Designing a nanobody against a DUF1508 protein

The target is a DUF1508 domain-containing protein from Streptomycetaceae, possibly just one domain of it. Its sequence is: MTSKRKHWRDDLGSPATIALFRTPDRWRYALYFSEPRGAADGYLARPGAEGEPGEAQTAAHAKAEEIAGQSLTISWQASEEPGWWTGAITTGTSEPTPIPAAG

The binding site spans several beta strands and their neighboring loops. The binder is a 119-residue nanobody, which starts as: QVQLVESGGGLVQPGGSLRLSCAASGSTSGIFIMGWYRQAPGEQRESVASMFNTGITLYADSVKGRFTISRDNAKNTVALQMNSLKPEDTAVYYCHADKPTYDGIAYYWGQGTQVTVSS

Co-folded model of the target and the binder:
């Protein structure tokens, strides 16, 4: 791992997971990092509390990429608690074609 | 409003094993992470192992392959199986939990349990 990582904020670790949950006023996120352990949390500017989970997920994804300074892939799962979502994060995924283009 | 109680610490010879357990009680709904930190005298507290509510686990490099974090029969209990213990694993081990809330992330800590690996 000698390539420059996309850590434009050198004091942050690698993004690992993100909590996303509805509150009475707005959706809130908590983005967790590993190595070193850390977290960044806040409210999403949009959608409002009555917004659809998919809209909140899209916004949380964009916020996570902004904070981490790199492209992320996030696999969302609903928690058993209503209004809670958890995203598993993978980093630096450029997706080479699974079958190399013959051309 | 979350109470964490550790158990299972003790004195063990190098190469030995211990199993720590941590039970959470109180307002436990919404706990997102449970896990273990440790602190040796004169050192800063460091993360050892963590489990997210999805089952994702994180380990410090120094313990990978030797320590295993797991849930122990209840959703509000985590355990740390520590194998192939070394003198450098000697520390007070603290259970911790993170609970995202409307006002930020609440962090909870247990009182700690001593692990001593010594001849």
């Amino acid at each position: 791992m000698t390539s420059k990582r996309k850590h434009w904020r050198d004091d942050l670790g690698s993004p690992a997971t993100i909590a996303l949950f509805r509150t009475p006023d707005r959706w809130r996120y908590a983005l967790y990092f590993s190595e070193p352990r850390g977290a960044a949390d806040g409210y999403l500017a949009r959608p409002g509390a009555e917004g659809e989970p998919g809209e909140a997920q899209t916004a949380a994804h964009a916020k996570a990429e902004e904070i981490a300074g790199q492209s992320l892939t996030i696999s969302w799962q609903a928690s058993e608690e209503p209004g809670w979502w958890t995203g598993a994060i993978t980093t630096g995924t450029s997706e080479p074609t699974p079958i190399p283009a013959a051309g | 409003q979350v109470q964490l109680v550790e158990s299972g610490g003790g004195l063990v010879q190098p190469g030995g094993s211990l199993r720590l357990s941590c039970a959470a009680s109180g307002s436990t709904s919404g706990i997102f992470i449970m896990g273990w930190y440790r602190q040796a005298p004169g050192e800063q507290r460091e993360s050892v192992a963590s489990m997210f509510n999805t089952g994702i686990t994180l380990y410090a490099d120094s313990v990978k392959g030797r320590f295993t974090i797991s849930r122990d029969n209840a959703k509000n209990t985590v355990a740390l199986q520590m194998n192939s213990l070394k003198p450098e694993d000697t520390a007070v081990y603290y259970c911790h939990a993170d609970k995202p809330t409307y006002d930020g992330i609440a962090y909870y800590w247990g009182q700690g349990t001593q692990v001593t690996v010594s001849s």

All structures and binding outcomes here are computed predictions, and none is measured in the laboratory. Each trial makes two mutations in the template, the best design so far. Mutated residues always belong to the binder, whose recognition loops are CDR1, CDR2 and CDR3. Numbering is sequential along each chain and follows no antibody scheme.

1. In CDR3, Asp98 lies against target Tyr32 and forms a salt bridge with target Arg37, while Thr101 makes a backbone hydrogen bond to target Arg28. Would tyrosine in place of Asp98 and arginine in place of Thr101 bind better or worse than the template? Far worse, by prediction, with no reliable pose. Removing an acid near one target arginine and adding a positive charge near another may both be unfavorable.

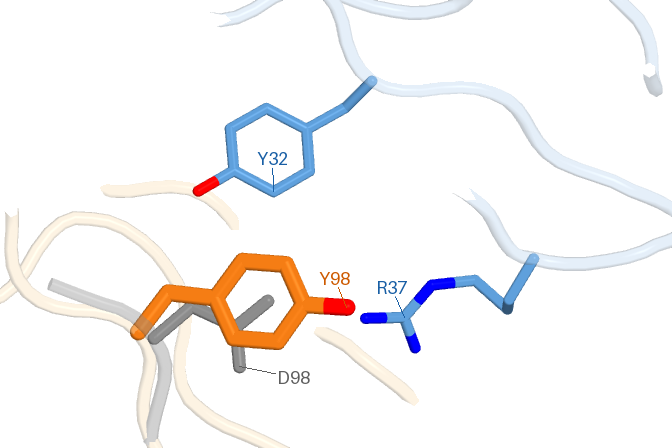
Tyrosine in place of Asp98 near target Tyr32 and Arg37, overlaid on the template's pose, with the old side chain gray, the new one orange and target residues blue. Only one of the repeated predictions is pictured each time, with dashes for its possible hydrogen bonds; the discussion ignores those that don't recur across predictions.

2. What happens to affinity with histidine in place of Phe32 and leucine in place of Thr101? Phe32, in CDR1, covers target Ala19, Tyr32 and Thr86, and Thr101 bonds to target Arg28. Predicted affinity decreases. His32 keeps those partners and adds a hydrogen bond to target Thr17, and Leu101 keeps the backbone bond, but binder Phe52 loses target Tyr32. A polar ring may suit this patch less well.

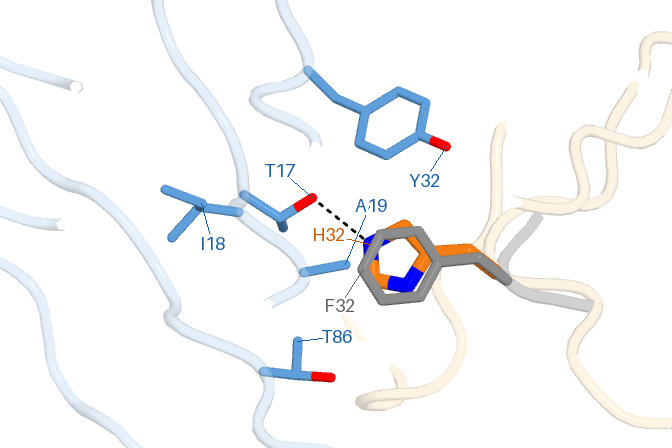
Histidine in place of Phe32, with target Thr17, Ala19, Tyr32 and Thr86.

3. Thr54 in CDR2 rests on target Thr86, and Tyr107 in CDR3 grazes target Ala39. How do valine in place of Thr54 and phenylalanine in place of Tyr107 compare with the template? The variant is predicted to outperform it and becomes the new template. Val54 still meets target Thr86, while Phe107 has no lasting contact. Swapping a hydroxyl for a methyl at 54 may ease burial, though the contacts show no clear cause.

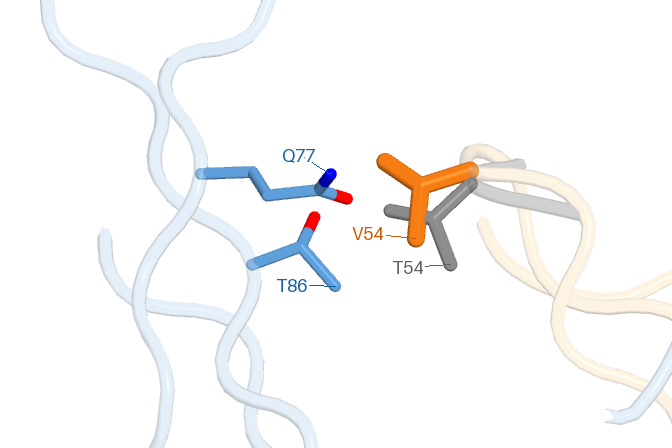
Valine in place of Thr54 near target Gln77 and Thr86, with the old binder overlaid on the variant's pose.

4. Is the interaction likely to be reinforced by glutamate in place of Asp98 and alanine in place of Pro100? In this template Asp98 touches target Tyr32, and Pro100 in CDR3 nestles among target Phe21, Ala30 and Trp84. No, it is predicted to weaken. Glu98 forms a salt bridge with target Arg37 but leaves Tyr32, and Ala100 loses target Ala30. Alanine probably fills this hydrophobic spot less well and loosens the loop.

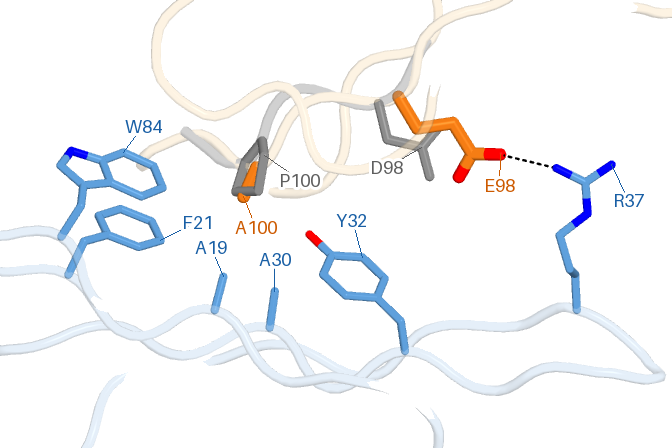
Alanine in place of Pro100 and glutamate in place of Asp98, with target Phe21, Ala30, Tyr32, Arg37 and Trp84.

5. Asp98 touches target Tyr32, while Tyr102 in CDR3 lies along target Phe21, Thr23 and Pro24 and makes a backbone hydrogen bond to target Tyr43. Would histidine in place of Asp98 and tryptophan in place of Tyr102 bind better or worse? Predicted binding is far worse. His98 hydrogen-bonds to target Tyr32, but binder Ile105 loses that residue and Trp102 loses target Phe21. The larger rings may crowd CDR3, and the lost acid may also matter.

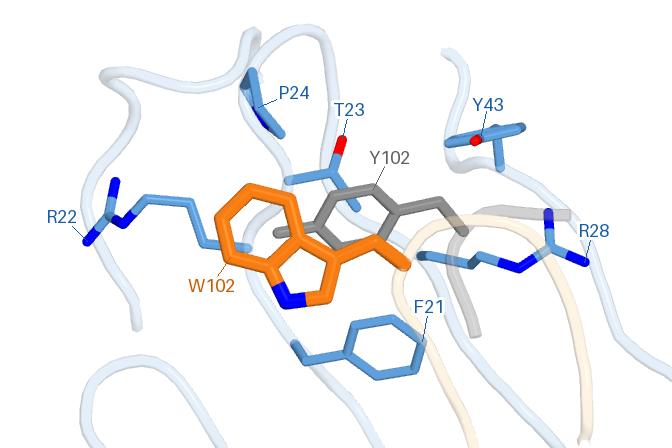
Tryptophan in place of Tyr102, with target Phe21, Thr23, Pro24 and Tyr43.

6. How does affinity respond to valine in place of Leu58 and tyrosine in place of Phe107? Leu58 in CDR2 touches target Ala16 and Ser34, and Phe107 has no regular partner. Predicted affinity increases, and this becomes the template. Val58 meets target Ser34 and Glu35, while the restored Tyr107 makes no lasting contact. Binder Phe32 gains target Trp84, and binder Asp61 is no longer near the like-charged target Glu35. The shorter side chain may let the binder settle more comfortably.

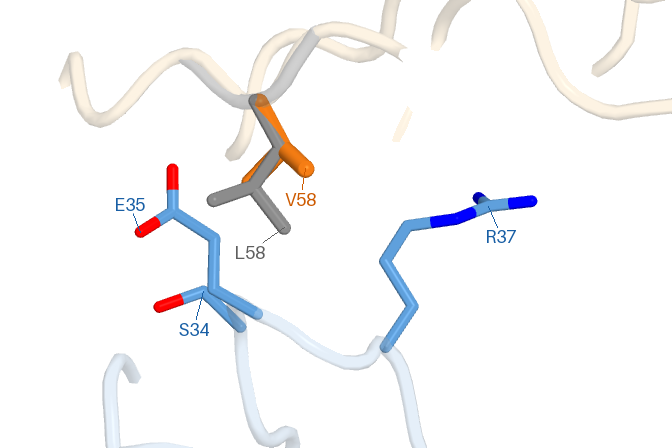
Valine in place of Leu58 near target Ser34 and Glu35, with the old binder overlaid on the variant's pose.

7. Binder Phe32 now spans target Thr17, Ile18, Ala19, Tyr32, Trp84 and Thr86, and binder Ile33 leans on target Tyr32. How do isoleucine in place of Phe32 and glycine in place of Ile33 compare with the template? The variant is predicted to fall far short. Ile32 reaches only target Ala19 and Tyr32, and Gly33 holds nothing consistently. Together they probably leave too little hydrophobic surface against the strands.

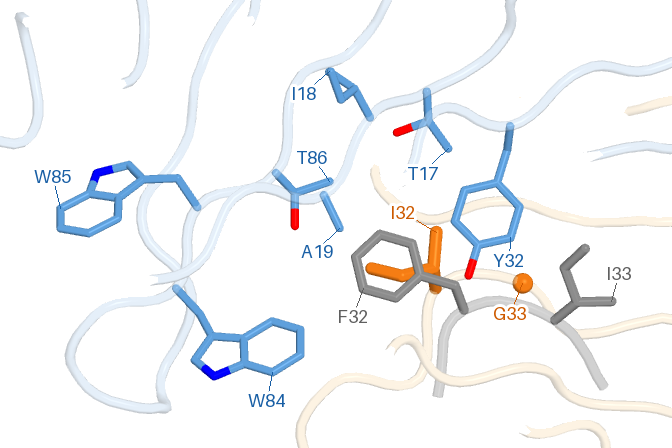
Isoleucine in place of Phe32 and glycine in place of Ile33, with target Ala19, Tyr32, Trp84 and Thr86.

8. Are glutamate in place of Ser50 and leucine in place of Tyr102 likely to reinforce binding? Ser50 in CDR2 hydrogen-bonds to target Arg37, and Tyr102 meets target Phe21, Thr23, Pro24 and Tyr43. No, predicted binding is about the same, and the template stays. Glu50 forms a salt bridge with target Arg37, while Leu102 keeps only target Thr23 and the backbone bond to Tyr43. The charge pair may offset the lost packing, or neither change may matter much.

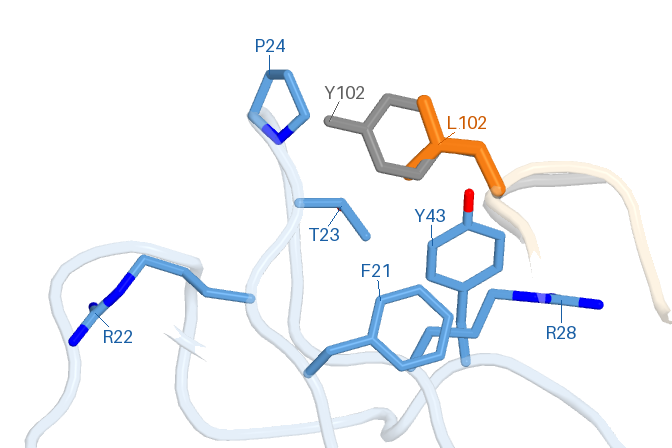
Leucine in place of Tyr102, with target Phe21, Thr23, Pro24 and Tyr43.

9. Asn53 in CDR2 hydrogen-bonds to target Thr17, and Pro100 sits among target Ala19, Phe21, Ala30, Tyr32 and Trp84. Would aspartate in place of Asn53 and alanine in place of Pro100 bind better or worse? Far worse, by prediction, and no dependable pose emerges. This second setback with Ala100 suggests that proline matters, although the new charge at 53 may add to the damage.

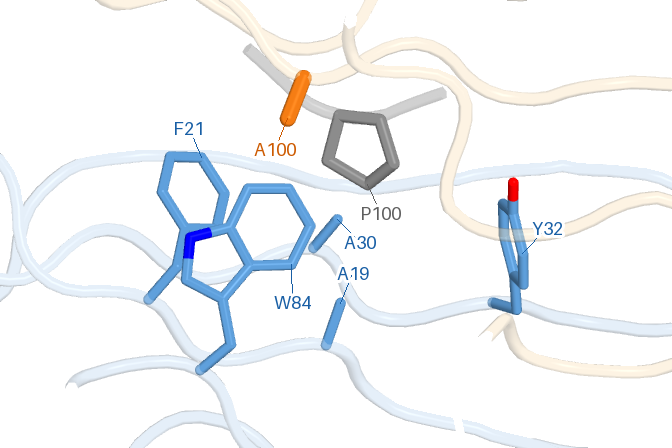
Alanine in place of Pro100, with target Ala19, Phe21, Ala30, Tyr32 and Trp84.

10. What is the effect of tyrosine in place of Phe32 and histidine in place of Val54? Phe32 covers the patch from target Thr17 to Trp84, and Val54 touches target Thr17 and Ala88. Predicted affinity decreases. The new tyrosine hydrogen-bonds to target Thr17 and the Ile18 backbone but loses Trp84. His54 bonds to target Gln77 and the Ala78 backbone. These bonds may not repay the cost of stripping water from polar groups.

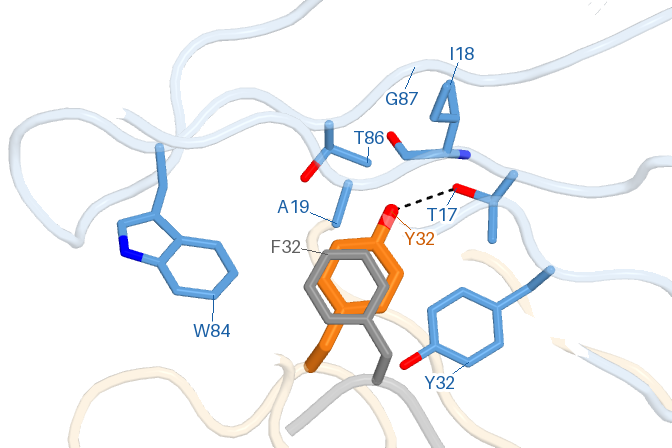
Tyrosine in place of Phe32, with target Thr17, Ile18, Ala19, Tyr32 and Trp84.

11. Ile56 in CDR2 touches target Ala16, and Thr101 has its backbone bond to target Arg28. How do glutamine in place of Ile56 and tryptophan in place of Thr101 measure up against the template? They are predicted to fall short. Gln56 hydrogen-bonds to target Thr17 and the Ala16 backbone. Trp101 keeps its bond and reaches target Trp84, which binder Phe32 loses. The new contacts may simply displace more useful packing.

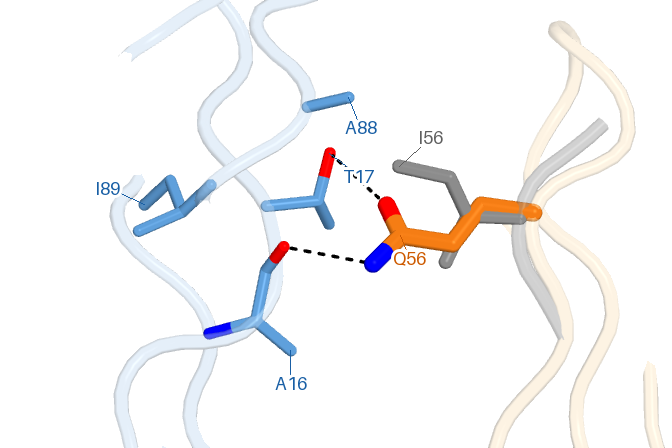
Glutamine in place of Ile56 near target Ala16 and Thr17, with the old binder overlaid on the variant's pose.

12. Is the interaction likely to be reinforced by tyrosine in place of Phe32 and arginine in place of Val58? Phe32 has its broad patch around target Ala19, and Val58 meets target Ser34 and Glu35. No, the prediction is that it is undermined. The tyrosine hydrogen-bonds to target Thr86 but gives up Thr17, Ile18 and Trp84. Arg58 touches only target Ser34, forming no salt bridge with Glu35. Its charge seems to go unused, while the hydroxyl may unseat the ring at 32.

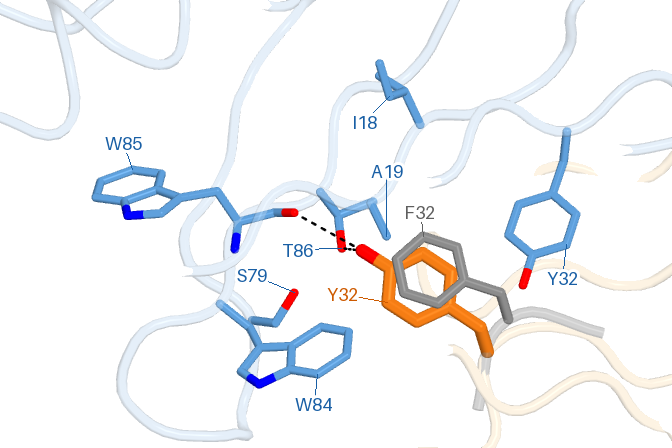
Tyrosine in place of Phe32, with target Ile18, Ala19, Tyr32, Trp84 and Thr86.

13. Phe32 and Asn53 both contact target Thr17, the first by packing and the second by a hydrogen bond. Would tyrosine in place of Phe32 and histidine in place of Asn53 bind better or worse? Predicted binding is worse. The tyrosine again bonds to target Thr86 and covers less, and His53 only brushes that threonine. Tyrosine has now fared worse alongside three different mutations, suggesting that its hydroxyl is unwelcome here.

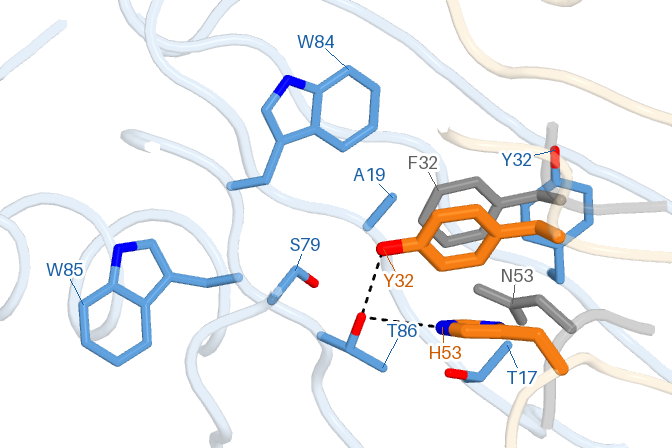
Tyrosine in place of Phe32 and histidine in place of Asn53, with target Thr17, Ala19, Tyr32 and Thr86.

14. What happens to affinity with alanine in place of Ser29 and leucine in place of Phe52? Ser29 in CDR1 grazes target Glu81, and Phe52 in CDR2 lies against target Ala16, Tyr32, Phe33 and Ser34. Predicted affinity drops sharply. Ala29 still grazes the glutamate, but Leu52 trades all the ring's partners for target Thr17. Losing that packing with no polar bond in return is a plausible cause.

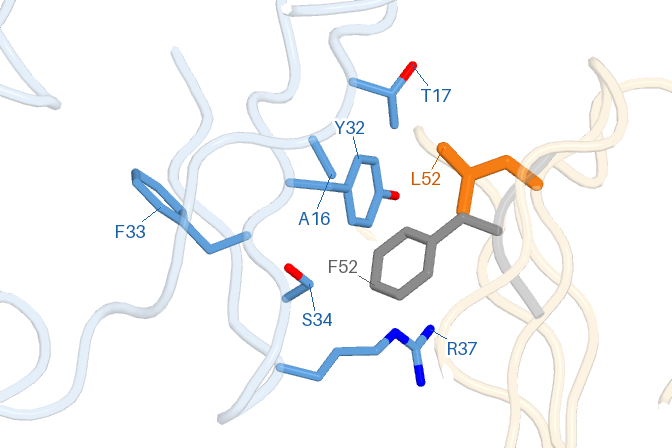
Leucine in place of Phe52, with target Ala16, Thr17, Tyr32, Phe33 and Ser34.

15. Val54 touches target Thr17 and Ala88, and Tyr102 meets target Phe21, Thr23, Pro24 and Tyr43. How do threonine in place of Val54 and arginine in place of Tyr102 compare with the template? The variant is predicted to fall short. Thr54 returns to target Thr86, and Arg102 keeps only target Thr23 and the backbone bond to Tyr43. Leu102 loses the same packing in trial 8 with no net penalty, so the positive charge or the change at 54 may be responsible.

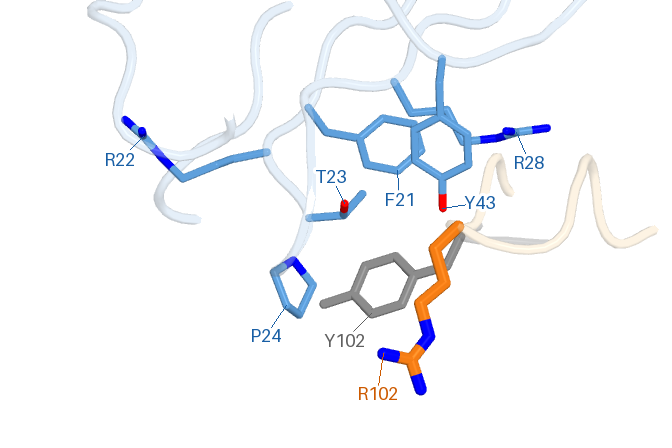
Arginine in place of Tyr102, with target Phe21, Thr23, Pro24, Arg28 and Tyr43.

16. Are histidine in place of Phe52 and glutamate in place of Val54 likely to reinforce binding? Phe52 lies against target Ala16, Tyr32, Phe33 and Ser34, and Val54 against target Thr17 and Ala88. Yes, binding is predicted to strengthen, and this becomes the template. The pose shifts: His52 touches and hydrogen-bonds to target Thr17, Glu54 lies along target Gln77 and Thr86, and binder Ile56 gains target Thr17 and Ala88. Binder Ser50 lets go of target Arg37, and binder Phe32 of target Trp84. Unlike leucine, histidine can bond to the threonine, which may help reseat CDR2, but neither mutation is tested alone.

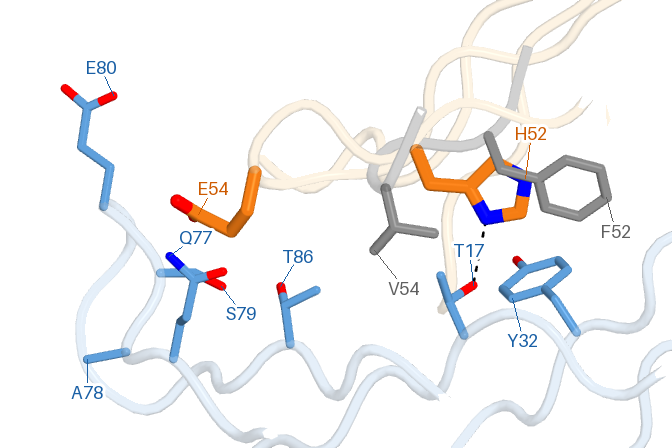
Histidine in place of Phe52 and glutamate in place of Val54, with target Thr17, Tyr32, Gln77 and Thr86.

17. Pro100 sits among target Phe21, Ala30, Tyr32 and Trp84, and Thr101 bonds to target Arg28. Would arginine in place of Pro100 and lysine in place of Thr101 bind better or worse? Predicted binding is far worse, with no trustworthy pose. Long, positive side chains probably suit neither the hydrophobic cluster nor the neighborhood of a target arginine.

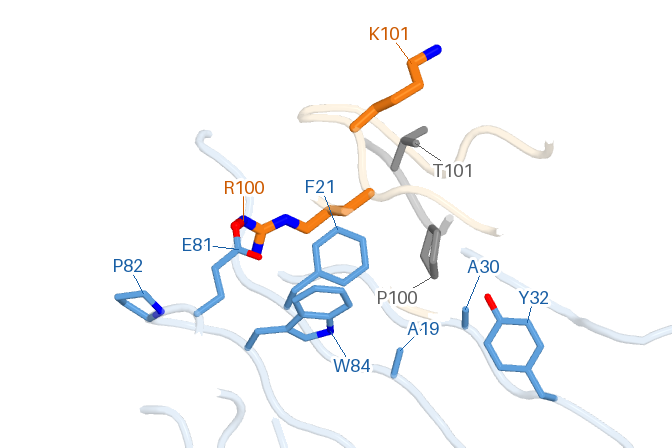
Arginine in place of Pro100 and lysine in place of Thr101, with target Phe21, Ala30, Tyr32 and Trp84.

18. How does affinity respond to isoleucine in place of Gly30 and serine in place of Glu54? Gly30 in CDR1 skims target Glu81 and Trp84, and Glu54 lies along target Gln77 and Thr86. Predicted affinity decreases. Ile30 presses against both of the glycine's neighbors, while Ser54 moves to target Thr17, with a hydrogen bond, and Ala88. Binder Ile56 loses those same two residues, so the short serine may undo the new seating of CDR2.

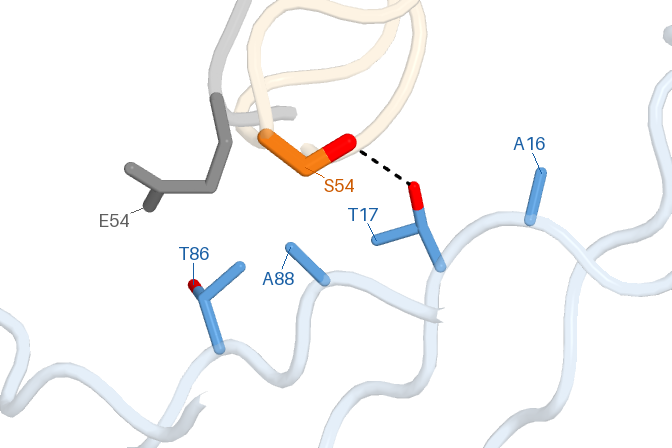
Serine in place of Glu54 near target Thr17, Thr86 and Ala88, with the old binder overlaid on the variant's pose.

19. Binder Ile33 leans on target Tyr32, and Glu54 on target Gln77 and Thr86. How do leucine in place of Ile33 and threonine in place of Glu54 compare with the template? The variant is predicted to fall far short. Leu33 keeps target Tyr32, but binder Ile105 loses it. Thr54, like serine, takes over target Thr17 and Ala88 from binder Ile56. Both CDR2's seating and the fit around the target tyrosine may suffer.

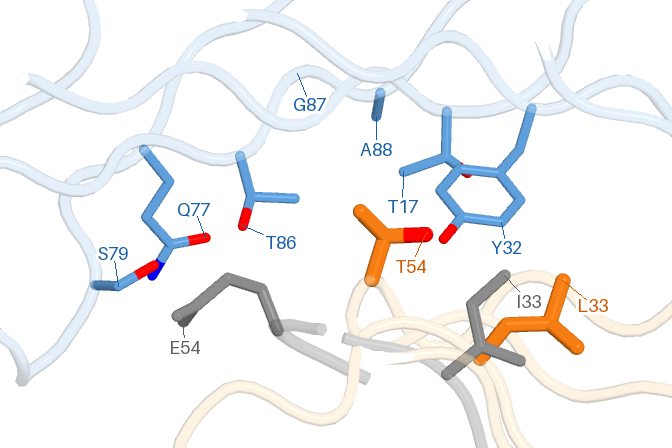
Threonine in place of Glu54 and leucine in place of Ile33, with target Thr17, Tyr32, Gln77, Thr86 and Ala88.

The best design overall comes from trial 16. It carries histidine in place of Phe52, glutamate in place of Thr54 and valine in place of Leu58, and is predicted to bind far better than the starting design, with a confidently modelled interface. Its sequence is: QVQLVESGGGLVQPGGSLRLSCAASGSTSGIFIMGWYRQAPGEQRESVASMHNEGITVYADSVKGRFTISRDNAKNTVALQMNSLKPEDTAVYYCHADKPTYDGIAYYWGQGTQVTVSS

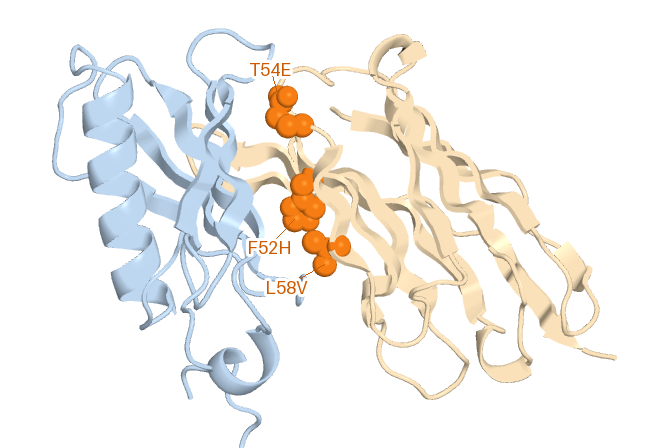
The final complex, with the target pale blue, the binder pale orange and the side chains that differ from the start as orange spheres.

The predictions favor a binder that covers the hydrophobic face of the target's strands, though paired mutations leave each position's role an inference. Target Tyr32 is the hub, met by binder Phe32, Ile33, Asp98, Pro100 and Ile105. Binder position 32 does best with phenylalanine, 33 with isoleucine, 98 with aspartate, and 100 with a compact, rigid proline against target Phe21, Ala30 and Trp84. Binder Thr101 and Tyr102 add backbone hydrogen bonds to target Arg28 and Tyr43, and leucine at 102 is tolerated alongside Glu50.

In CDR2, the predictions favor histidine at 52 bonding to target Thr17, together with a long, polar glutamate at 54 along target Gln77 and Thr86. They also favor isoleucine at 56 against target Thr17 and Ala88, and a small valine at 58 beside target Ser34. They disfavor positive charges at binder positions 100 to 102, polar rings at 32, loss of side-chain bulk at 32 and 33, and short side chains at 54 once His52 is present. Extra hydrogen bonds or salt bridges that come at the expense of packing seldom improve predicted binding.